# Designing a nanobody against HPr

The target is the phosphocarrier protein HPr from Paenibacillus: MEREVRVNHAEGLHARPAADIMKLAGQYQSRLSVVHGGKSANAKSMVSLLRLGVQQGQSVVVRAEGPDEEEALTALADFLEDAARSL

The starting nanobody, numbered sequentially along its chain, is: DVQLVESGGGLVQAGGSLGLSCAASGTIPKIFLAGWYRQAPGKQREMVATSSSSGSTNYADSAKGRFTISRDNAKNTVYLQMNSLKPEDTAVYYCNYLILRPDGSLDEYWGQGTQVTVSS

Modelled complex:
């Protein structure tokens, strides 16, 4: 399953948010990927995430495939939107 | 710094029940994701159950129908109720928190583990 998500972190998907995405993705059994500009990155790979070049306010597509895909997708989307902190 | 303290482990007969708890020391902003993991001797650590800040829960197949994760956000505590225990549930159980800090970062913490032993 997949969802379009706006990246609201000030750093976009640079070093700190990318490392946090890895921590989060590592908690799920599903394959997680982030798609931007025709490129797909494994959410469990910091190097792949950094190479997407995502800036604050840009949108990405998050994909999750596996036994916990719905939970994984929701958690990653919530983190990228920074929604839990803002509310 | 935050320390996680598990409690509730011990020796129990097959078919019995145990309740685990994991409390965070000090004041923490928000638990983004909390979970229970286990590791039996000679095996890889595996997820048992997770609970997200949105209230969604996730269980390993081996735990479904027998284990229940819950959390008390006011106490910064997460629980694992384990029913119908089997000898194969014998392992060291670890809690894991991803803490959402005010700047939007996630900090990961692990407990030191609590032993659960299920005798036949």
């Amino acid at each position: 399953m997949e969802r379009e998500v706006r990246v609201n972190h000030a750093e976009g998907l640079h070093a700190r948010p990318a490392a946090d995405i890895m921590k989060l993705a590592g908690q799920y059994q599903s394959r997680l990927s982030v798609v931007h500009g025709g490129k797909s990155a494994n959410a469990k790979s910091m190097v792949s995430l950094l190479r997407l070049g995502v800036q604050q306010g840009q949108s990405v597509v998050v994909r999750a495939e596996g036994p916990d895909e719905e939970e994984a997708l929701t958690a990653l989307a919530d983190f990228l939107e920074d929604a839990a902190r803002s509310l | 710094d935050v320390q996680l303290v598990e409690s509730g482990g011990g020796l129990v007969q097959a078919g019995g029940s145990l309740g685990l708890s994991c409390a965070a020391s000090g004041t923490i902003p928000k638990i983004f994701l909390a979970g229970w993991y286990r590791q039996a001797p000679g095996k890889q650590r595996e997820m048992v159950a997770t609970s997200s800040s949105s209230g969604s829960t996730n269980y390993a197949d081996s735990a479904k129908g027998r284990f229940t994760i819950s959390r008390d956000n006011a106490k910064n505590t997460v629980y694992l109720q384990m029913n119908s225990l089997k000898p194969e549930d014998t392992a060291v159980y670890y809690c894991n928190y991803l803490i959402l800090r005010p700047d939007g970062s996630l900090d990961e913490y692990w407990g030191q583990g609590t032993q659960v032993t299920v005798s036949s």

All structures and outcomes here are computed by a prediction model rather than measured, so real binding may differ.

## CDR1 and the neighbouring loops

The first variant carries Phe32His in the binder's CDR1, where the phenyl ring rests against target Leu24, Asp78, Phe79 and Ala84. Predicted affinity decreases sharply, and the model cannot place the binder reliably. Histidine is smaller and more polar than phenylalanine, so it probably suits this largely hydrophobic patch poorly. The starting design remains the parent, the best design so far, on which each variant is built.

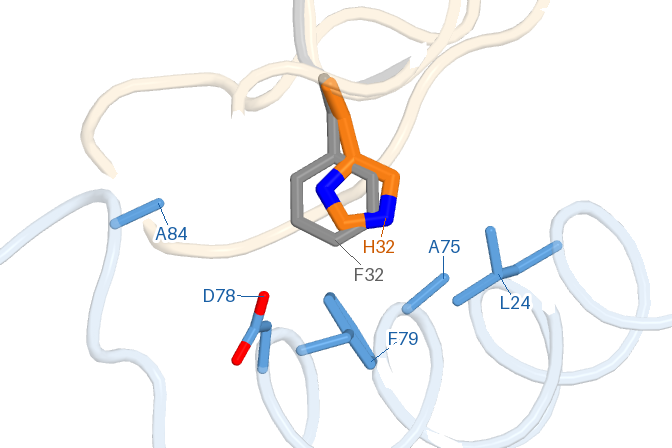
Phe32His is overlaid on the parent's pose near target Leu24 and Phe79, with the old side chain gray, the new one orange and target residues blue. Dashes in these pictures mark polar contacts in a single prediction; some don't hold up in repeat predictions, and the text doesn't count them.

The next variant combines Asn58Arg in CDR2 with Leu98His, Arg101Tyr and Ser105Arg in CDR3. In the parent, Asn58 hydrogen-bonds to target Asp68 and contacts Glu71, while Leu98 lies against target Lys23 and Leu24. Binder Arg101 grazes target Arg85, and Ser105 meets target Arg16. Predicted binding is greatly reduced, with no dependable pose. A polar ring beside target Leu24 or a positive charge beside target Arg16 could be responsible, but the swaps cannot be separated.

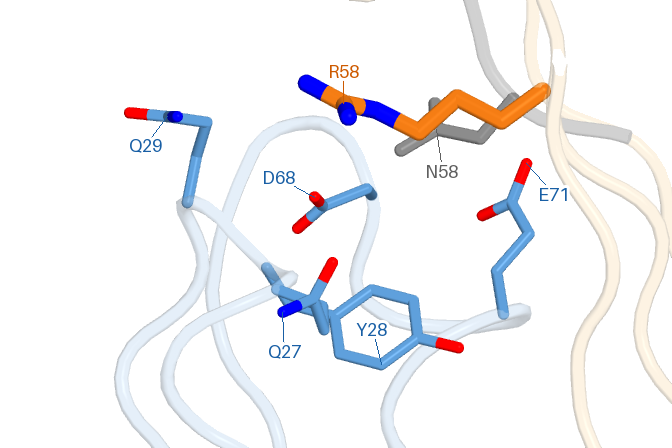
Asn58Arg is shown with target Gln29, Asp68 and Glu71.

Phe32Tyr, Leu33Thr, Thr50His and Pro102Trp are tried together. Binder Phe32 occupies the hydrophobic patch, and its neighbour Leu33 leans on target Gln27 and Tyr28. In CDR2, Thr50 only brushes target Gln27, while in CDR3 the backbone of Pro102 hydrogen-bonds to target Arg85. Predicted affinity increases greatly, and this variant becomes the parent.

Binder Thr33 and His50 both hydrogen-bond to target Gln27, and His50 also lies against target Tyr28. Tyr32 bonds to the target backbone at Ala75 and Phe79, and Trp102 keeps the backbone bond to target Arg85. Binder Ser52 gains a hydrogen bond to target Tyr28, although Tyr37 and Asn58 lose theirs to target Gln27 and Asp68. The reorganized polar network plausibly helps, but no single swap can take the credit.

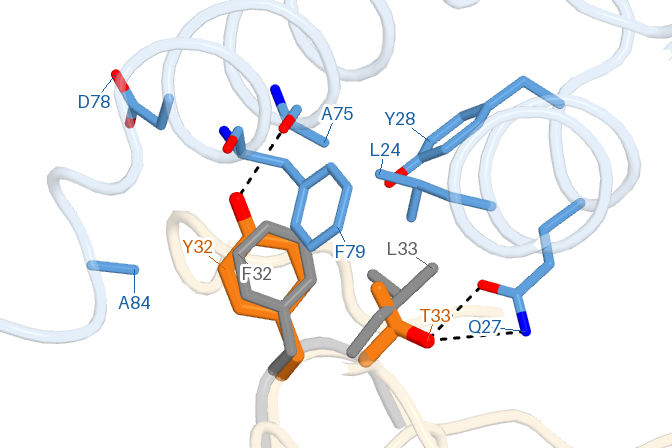
Phe32Tyr and Leu33Thr are shown with target Leu24, Gln27, Tyr28 and Phe79.

## CDR3 and the rim

Glu108Gln removes the charge from a CDR3 residue that rests against target Lys23. Predicted affinity decreases. Gln108 only skims target Gln27, and binder Tyr32 loses its bond to the backbone of target Phe79. Attraction to the lysine may matter in this parent, though the shift at Tyr32 could also contribute.

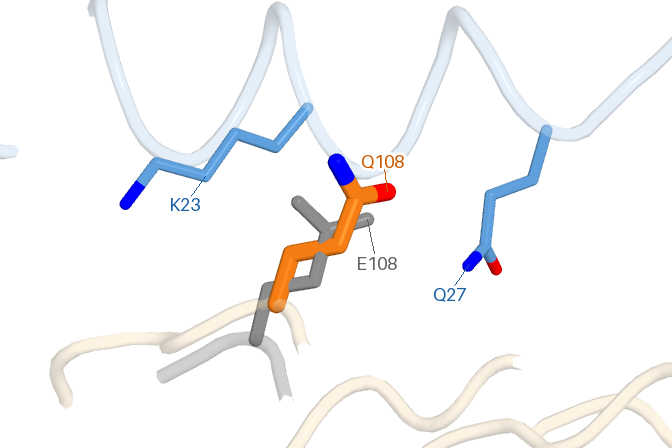
Glu108Gln is shown with target Lys23 and Gln27.

Another variant joins Ser53Gly, Asn58His, Asp103Glu and Ser105Lys. Binder Ser53 contacts target Ala75, and Asn58 lightly touches target Asp68 and Glu71. Binder Asp103 grazes target Arg16 and Arg85, while Ser105 sits against that same Arg16. The result is a large decrease in predicted affinity and an uncertain pose. Both variants with a positive residue at binder position 105 fare badly, which fits repulsion by target Arg16, but both also change position 58 and other sites.

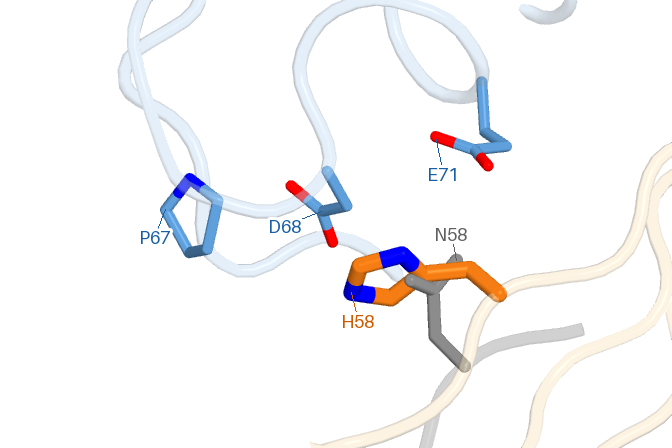
Asn58His is shown with target Pro67, Asp68 and Glu71.

Tyr32Phe is next combined with Leu100Arg, Gly104Ala and Leu106Gly. Binder Tyr32 fills the hydrophobic patch and bonds to its backbone, Leu100 contacts target Ala84 and Arg85, and Gly104 lies loosely near target Phe79 and Asp82. Binder Leu106 covers target Asp20, Leu24 and Phe79, with backbone hydrogen bonds to Asp20 and Lys23. Predicted binding is severely reduced, and no reliable complex emerges. Giving up both leucines removes much nonpolar surface, a likely cost whatever the other swaps do.

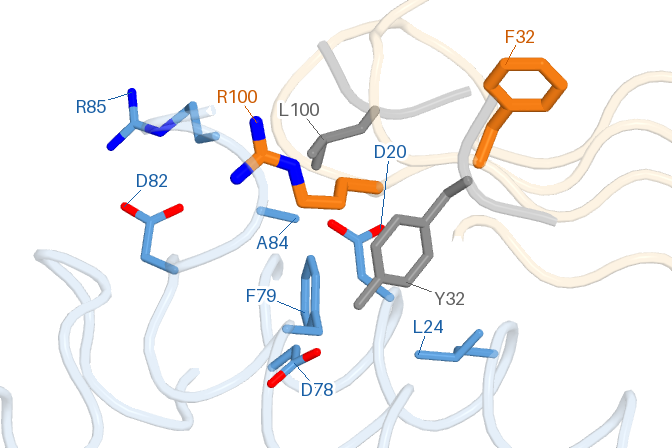
Leu100Arg and Tyr32Phe are overlaid on the parent's pose near target Leu24, Phe79, Ala84 and Arg85.

Arg101Leu and Gly104Phe put hydrophobic side chains at the rim. Binder Arg101 grazes target Arg85, and Gly104 brushes target His9, Phe79, Asp82 and Arg85. Here predicted affinity decreases. Leu101 makes no lasting contact, and Phe104 touches the same residues as lightly as glycine does. The added bulk appears to find no pocket, though the contacts do not explain the loss.

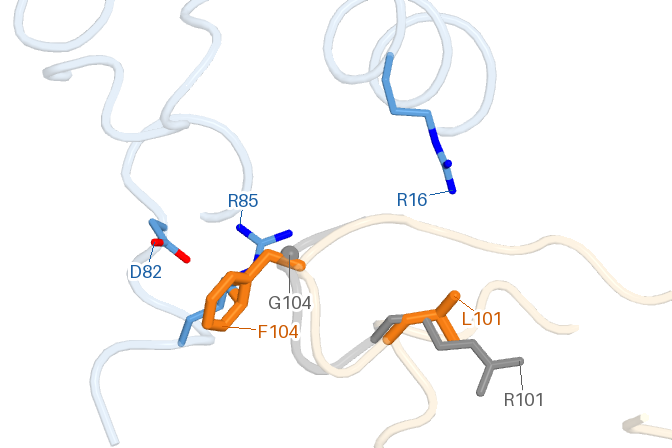
Gly104Phe and Arg101Leu are shown with target Arg16, Asp82 and Arg85.

## The edges of CDR2 and CDR3

Ser56Gly and Arg101Gln alter a CDR2 serine that contacts target Glu71 and the CDR3 arginine near target Arg85. Predicted binding is improved, and both swaps pass into the new parent. Gly56 and Gln101 touch those partners only lightly. However, binder Ser52 gains a bond to the backbone of target Glu71 and Asn58 settles against target Asp68, while Ser53 leaves target Ala75. Glycine may let CDR2 seat better, or glutamine may relieve repulsion between the arginines.

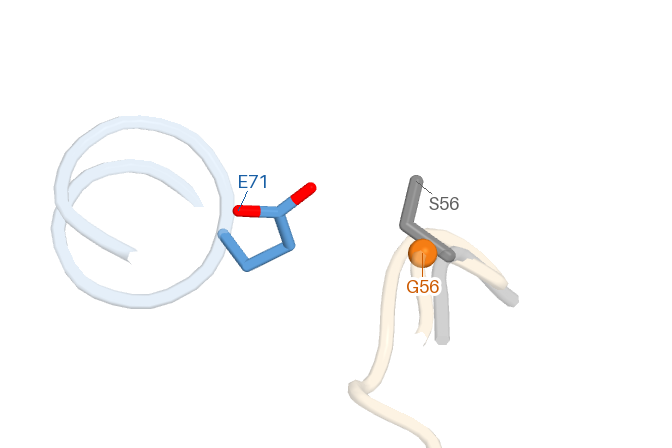
Ser56Gly is shown with target Glu71.

The following variant carries Ser54Met, Gln101Asn, Asp103Pro and Leu106Glu. Binder Ser54 skims target Glu71 and Thr74, Gln101 and Asp103 skim target Arg85, and Leu106 covers target Asp20, Leu24 and Phe79. Predicted affinity decreases steeply, leaving the binder's placement unresolved. Glu106 is a reasonable suspect because it brings a negative charge beside an aspartate and a nonpolar surface, although proline could also distort the loop.

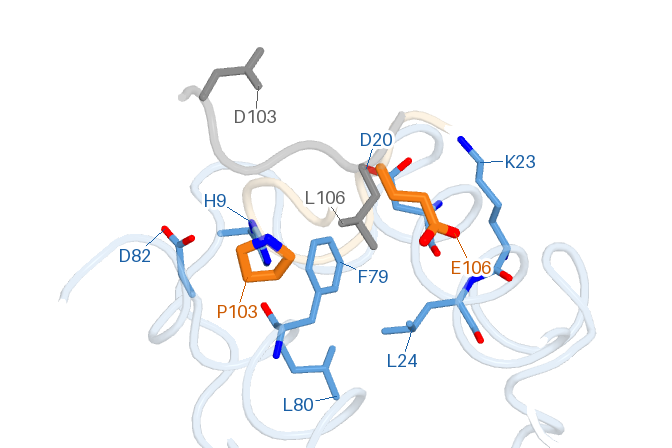
Leu106Glu and Asp103Pro are overlaid on the parent's pose near target Asp20, Leu24, Phe79 and Asp82.

Glu108Gln is now tried in the current parent, where the glutamate still lies against target Lys23. Predicted binding is essentially unchanged, and the parent is kept. Gln108 brushes target Lys23 and Gln27, while binder Leu100 loses contact with target Phe79. Since the same swap is costly in one parent and neutral in another, any benefit of this charge seems to depend on context.

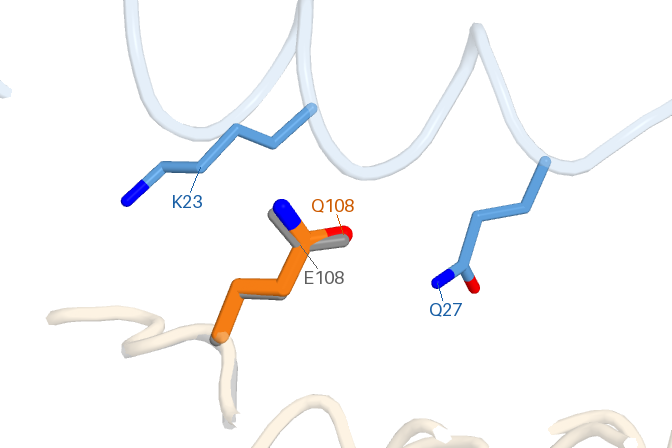
Glu108Gln is shown beside target Lys23 and Gln27.

## The face around target Leu24

Tyr32Phe on its own removes the hydroxyl from a ring that contacts target Leu24, Ala75, Phe79 and Ala84 and hydrogen-bonds to the target backbone. Predicted affinity increases, making this variant the parent. Phe32 stays against target Leu24, Ala75 and Phe79. Binder Leu100 moves off target Phe79 and gains target Ala83 and Leu87, and binder Lys30 also reaches Leu87.

A buried hydroxyl must give up its bonds to water, and the backbone bonds here may not repay that cost. The result also suggests that Tyr32 is not the source of the earlier gain, and that other swaps account for the drop seen when Tyr32Phe accompanies the CDR3 changes.

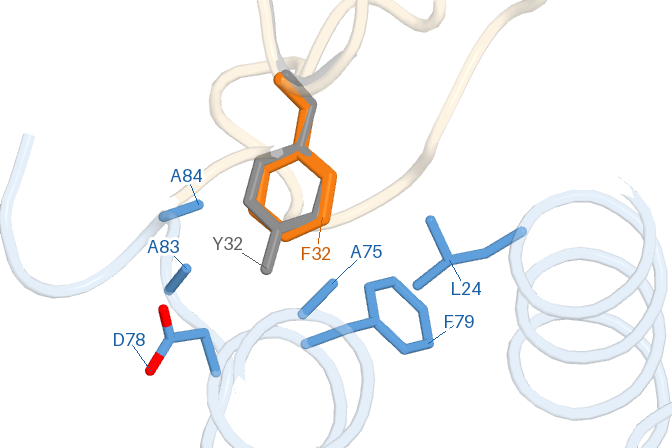
Tyr32Phe is shown with target Leu24, Ala75, Phe79 and Ala83.

Leu98Pro and Glu108Ile change both flanks of CDR3. Binder Leu98 rests on target Leu24 and Gln27, whereas Glu108 now only grazes target Lys23 and Gln27. Predicted binding is much reduced, and the model finds no convincing arrangement. Proline removes leucine's reach and a backbone hydrogen-bond donor, so it may disrupt the base of the loop, but isoleucine could share the blame.

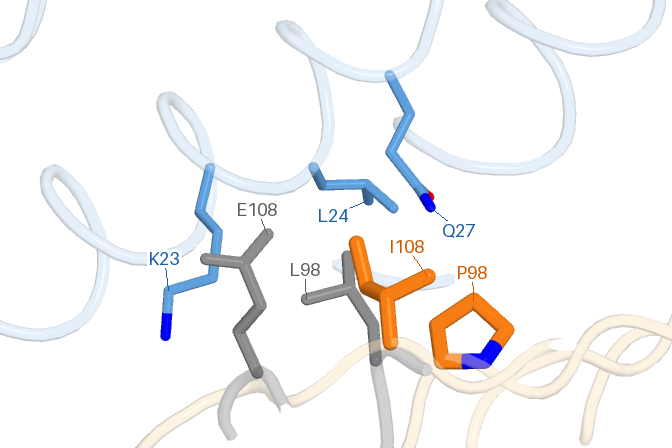
Leu98Pro and Glu108Ile are shown with target Lys23, Leu24 and Gln27.

Thr33Leu is paired with Gln101Ser. Binder Thr33 hydrogen-bonds to target Gln27, and Gln101 lightly touches target Ala84 and Leu87. A large decrease in predicted affinity follows. Leu33 contacts target Gln27 without bonding to it, and binder His50 switches its bond to that residue's backbone. Binder Tyr37 regains its bond to target Gln27, but Ser52 loses its bond to target Tyr28 and Lys30 leaves target Leu87. With Ser101 only grazing target Arg85, disruption of the polar network by leucine is the likelier cause.

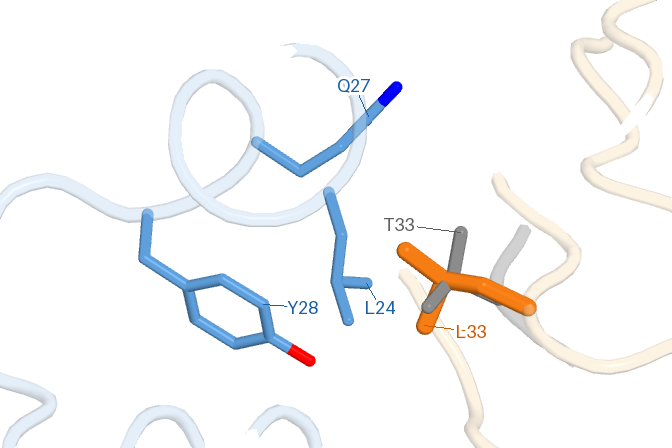
Thr33Leu is shown with target Leu24, Gln27 and Tyr28.

## Target Tyr28 and the surrounding contacts

Ser52Tyr enlarges a CDR2 residue that nestles against target Tyr28 and Glu71, hydrogen-bonding to the former and to the backbone of the latter. This single swap greatly reduces predicted binding and leaves no trustworthy pose. Tyrosine retains a hydroxyl but holds it much farther from the backbone, so it probably crowds the site and misses serine's partners.

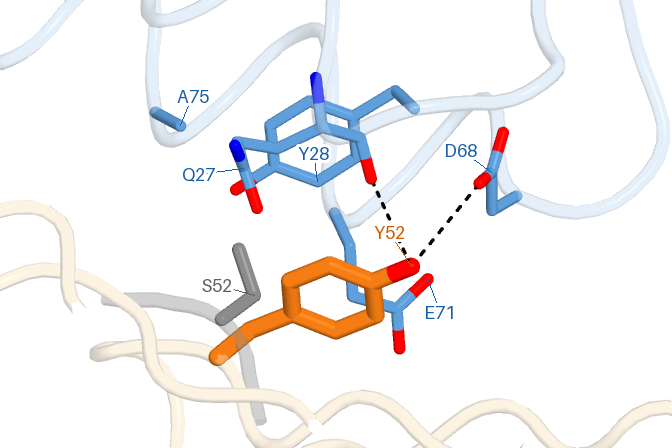
Ser52Tyr is shown with target Tyr28, Glu71 and Ala75.

Phe32Tyr and His50Thr are then combined. Binder Phe32 contacts target Leu24, Ala75 and Phe79, while His50 bonds to target Gln27 and lies against Tyr28. Predicted affinity decreases markedly. Tyr32 recovers its bonds to the target backbone, but Thr50 has no persistent contact, and binder Ser52 loses its bonds to target Tyr28 and Glu71. The drop exceeds the difference seen between phenylalanine and tyrosine alone, suggesting that His50 helps hold CDR2 in place.

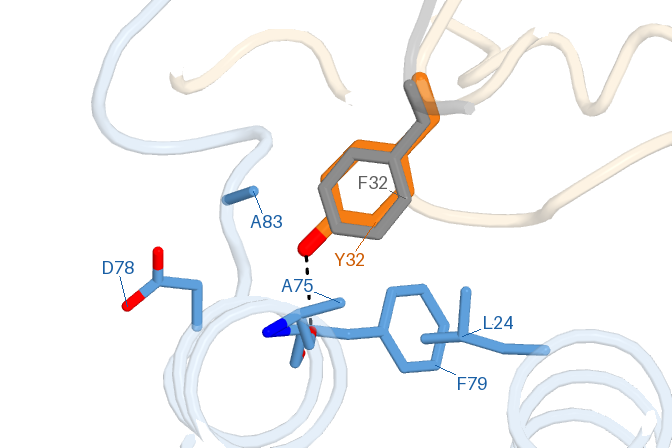
Phe32Tyr is shown with target Leu24, Ala75 and Phe79.

The same swaps are tried alongside Thr33Met and Trp102Pro. In the parent, Phe32 sits in the hydrophobic patch, Thr33 and His50 bond to target Gln27, and Trp102 rests on target Leu87. Predicted binding is again strongly reduced, this time without a credible pose. Losing both of these partners for target Gln27 is a plausible cause, and the tryptophan's own contribution remains unknown.

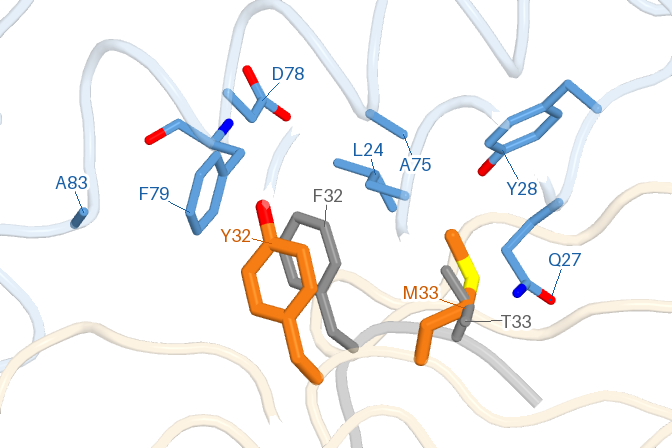
Phe32Tyr and Thr33Met are shown with target Leu24, Gln27, Tyr28 and Phe79.

Pro29Phe and Leu106Val change a CDR1 proline that brushes target Leu87 and the CDR3 leucine spanning target Asp20, Leu24 and Phe79. Predicted affinity decreases greatly, and the binder's position becomes uncertain. Valine may be too short to cover this surface, consistent with the poor results for variants bearing glycine or glutamate there. Replacing the proline could also reshape CDR1.

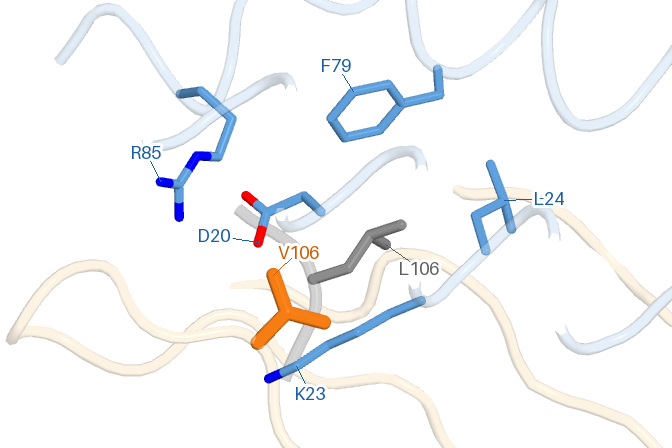
Leu106Val is shown with target Asp20, Lys23, Leu24 and Phe79.

## The assembled interface

The best design is the variant made by Tyr32Phe alone. It differs from the start by Leu33Thr, Thr50His, Ser56Gly, Arg101Gln and Pro102Trp. Its predicted binding is greatly improved over the start, and its interface is modelled with confidence.

Its sequence is: DVQLVESGGGLVQAGGSLGLSCAASGTIPKIFTAGWYRQAPGKQREMVAHSSSSGGTNYADSAKGRFTISRDNAKNTVYLQMNSLKPEDTAVYYCNYLILQWDGSLDEYWGQGTQVTVSS

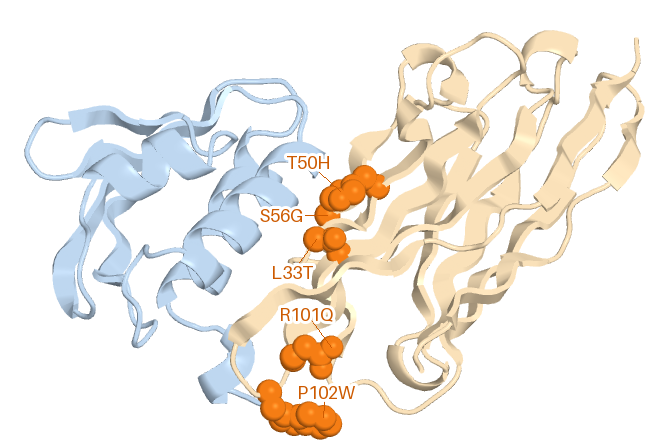
The final complex shows the target in pale blue and the binder in pale orange, with side chains that differ from the start as orange spheres.

## What HPr wants from a binder

The predictions favor nonpolar cover for target Leu24, Ala75 and Phe79, extending toward Ala83, Ala84 and Leu87. At binder position 32, phenylalanine does better than tyrosine or histidine. Leucines at binder positions 98, 100 and 106 complete the cover and appear worth keeping, although they are only replaced alongside other swaps.

Target Gln27 and Tyr28 favor precisely placed hydrogen-bond partners: threonine at binder position 33, histidine at 50 and a small serine at 52, supported by Asn96. At the rim, binder Gly56 and Gln101 are favored as a pair, while the charge at 108 matters only in some contexts.

The predictions argue most directly against a more polar ring at binder position 32 and bulk at 52. More tentatively, they discourage stripping the hydrogen-bonding groups from 33 and 50, shortening or charging the CDR3 leucines, and placing a positive side chain beside target Arg16.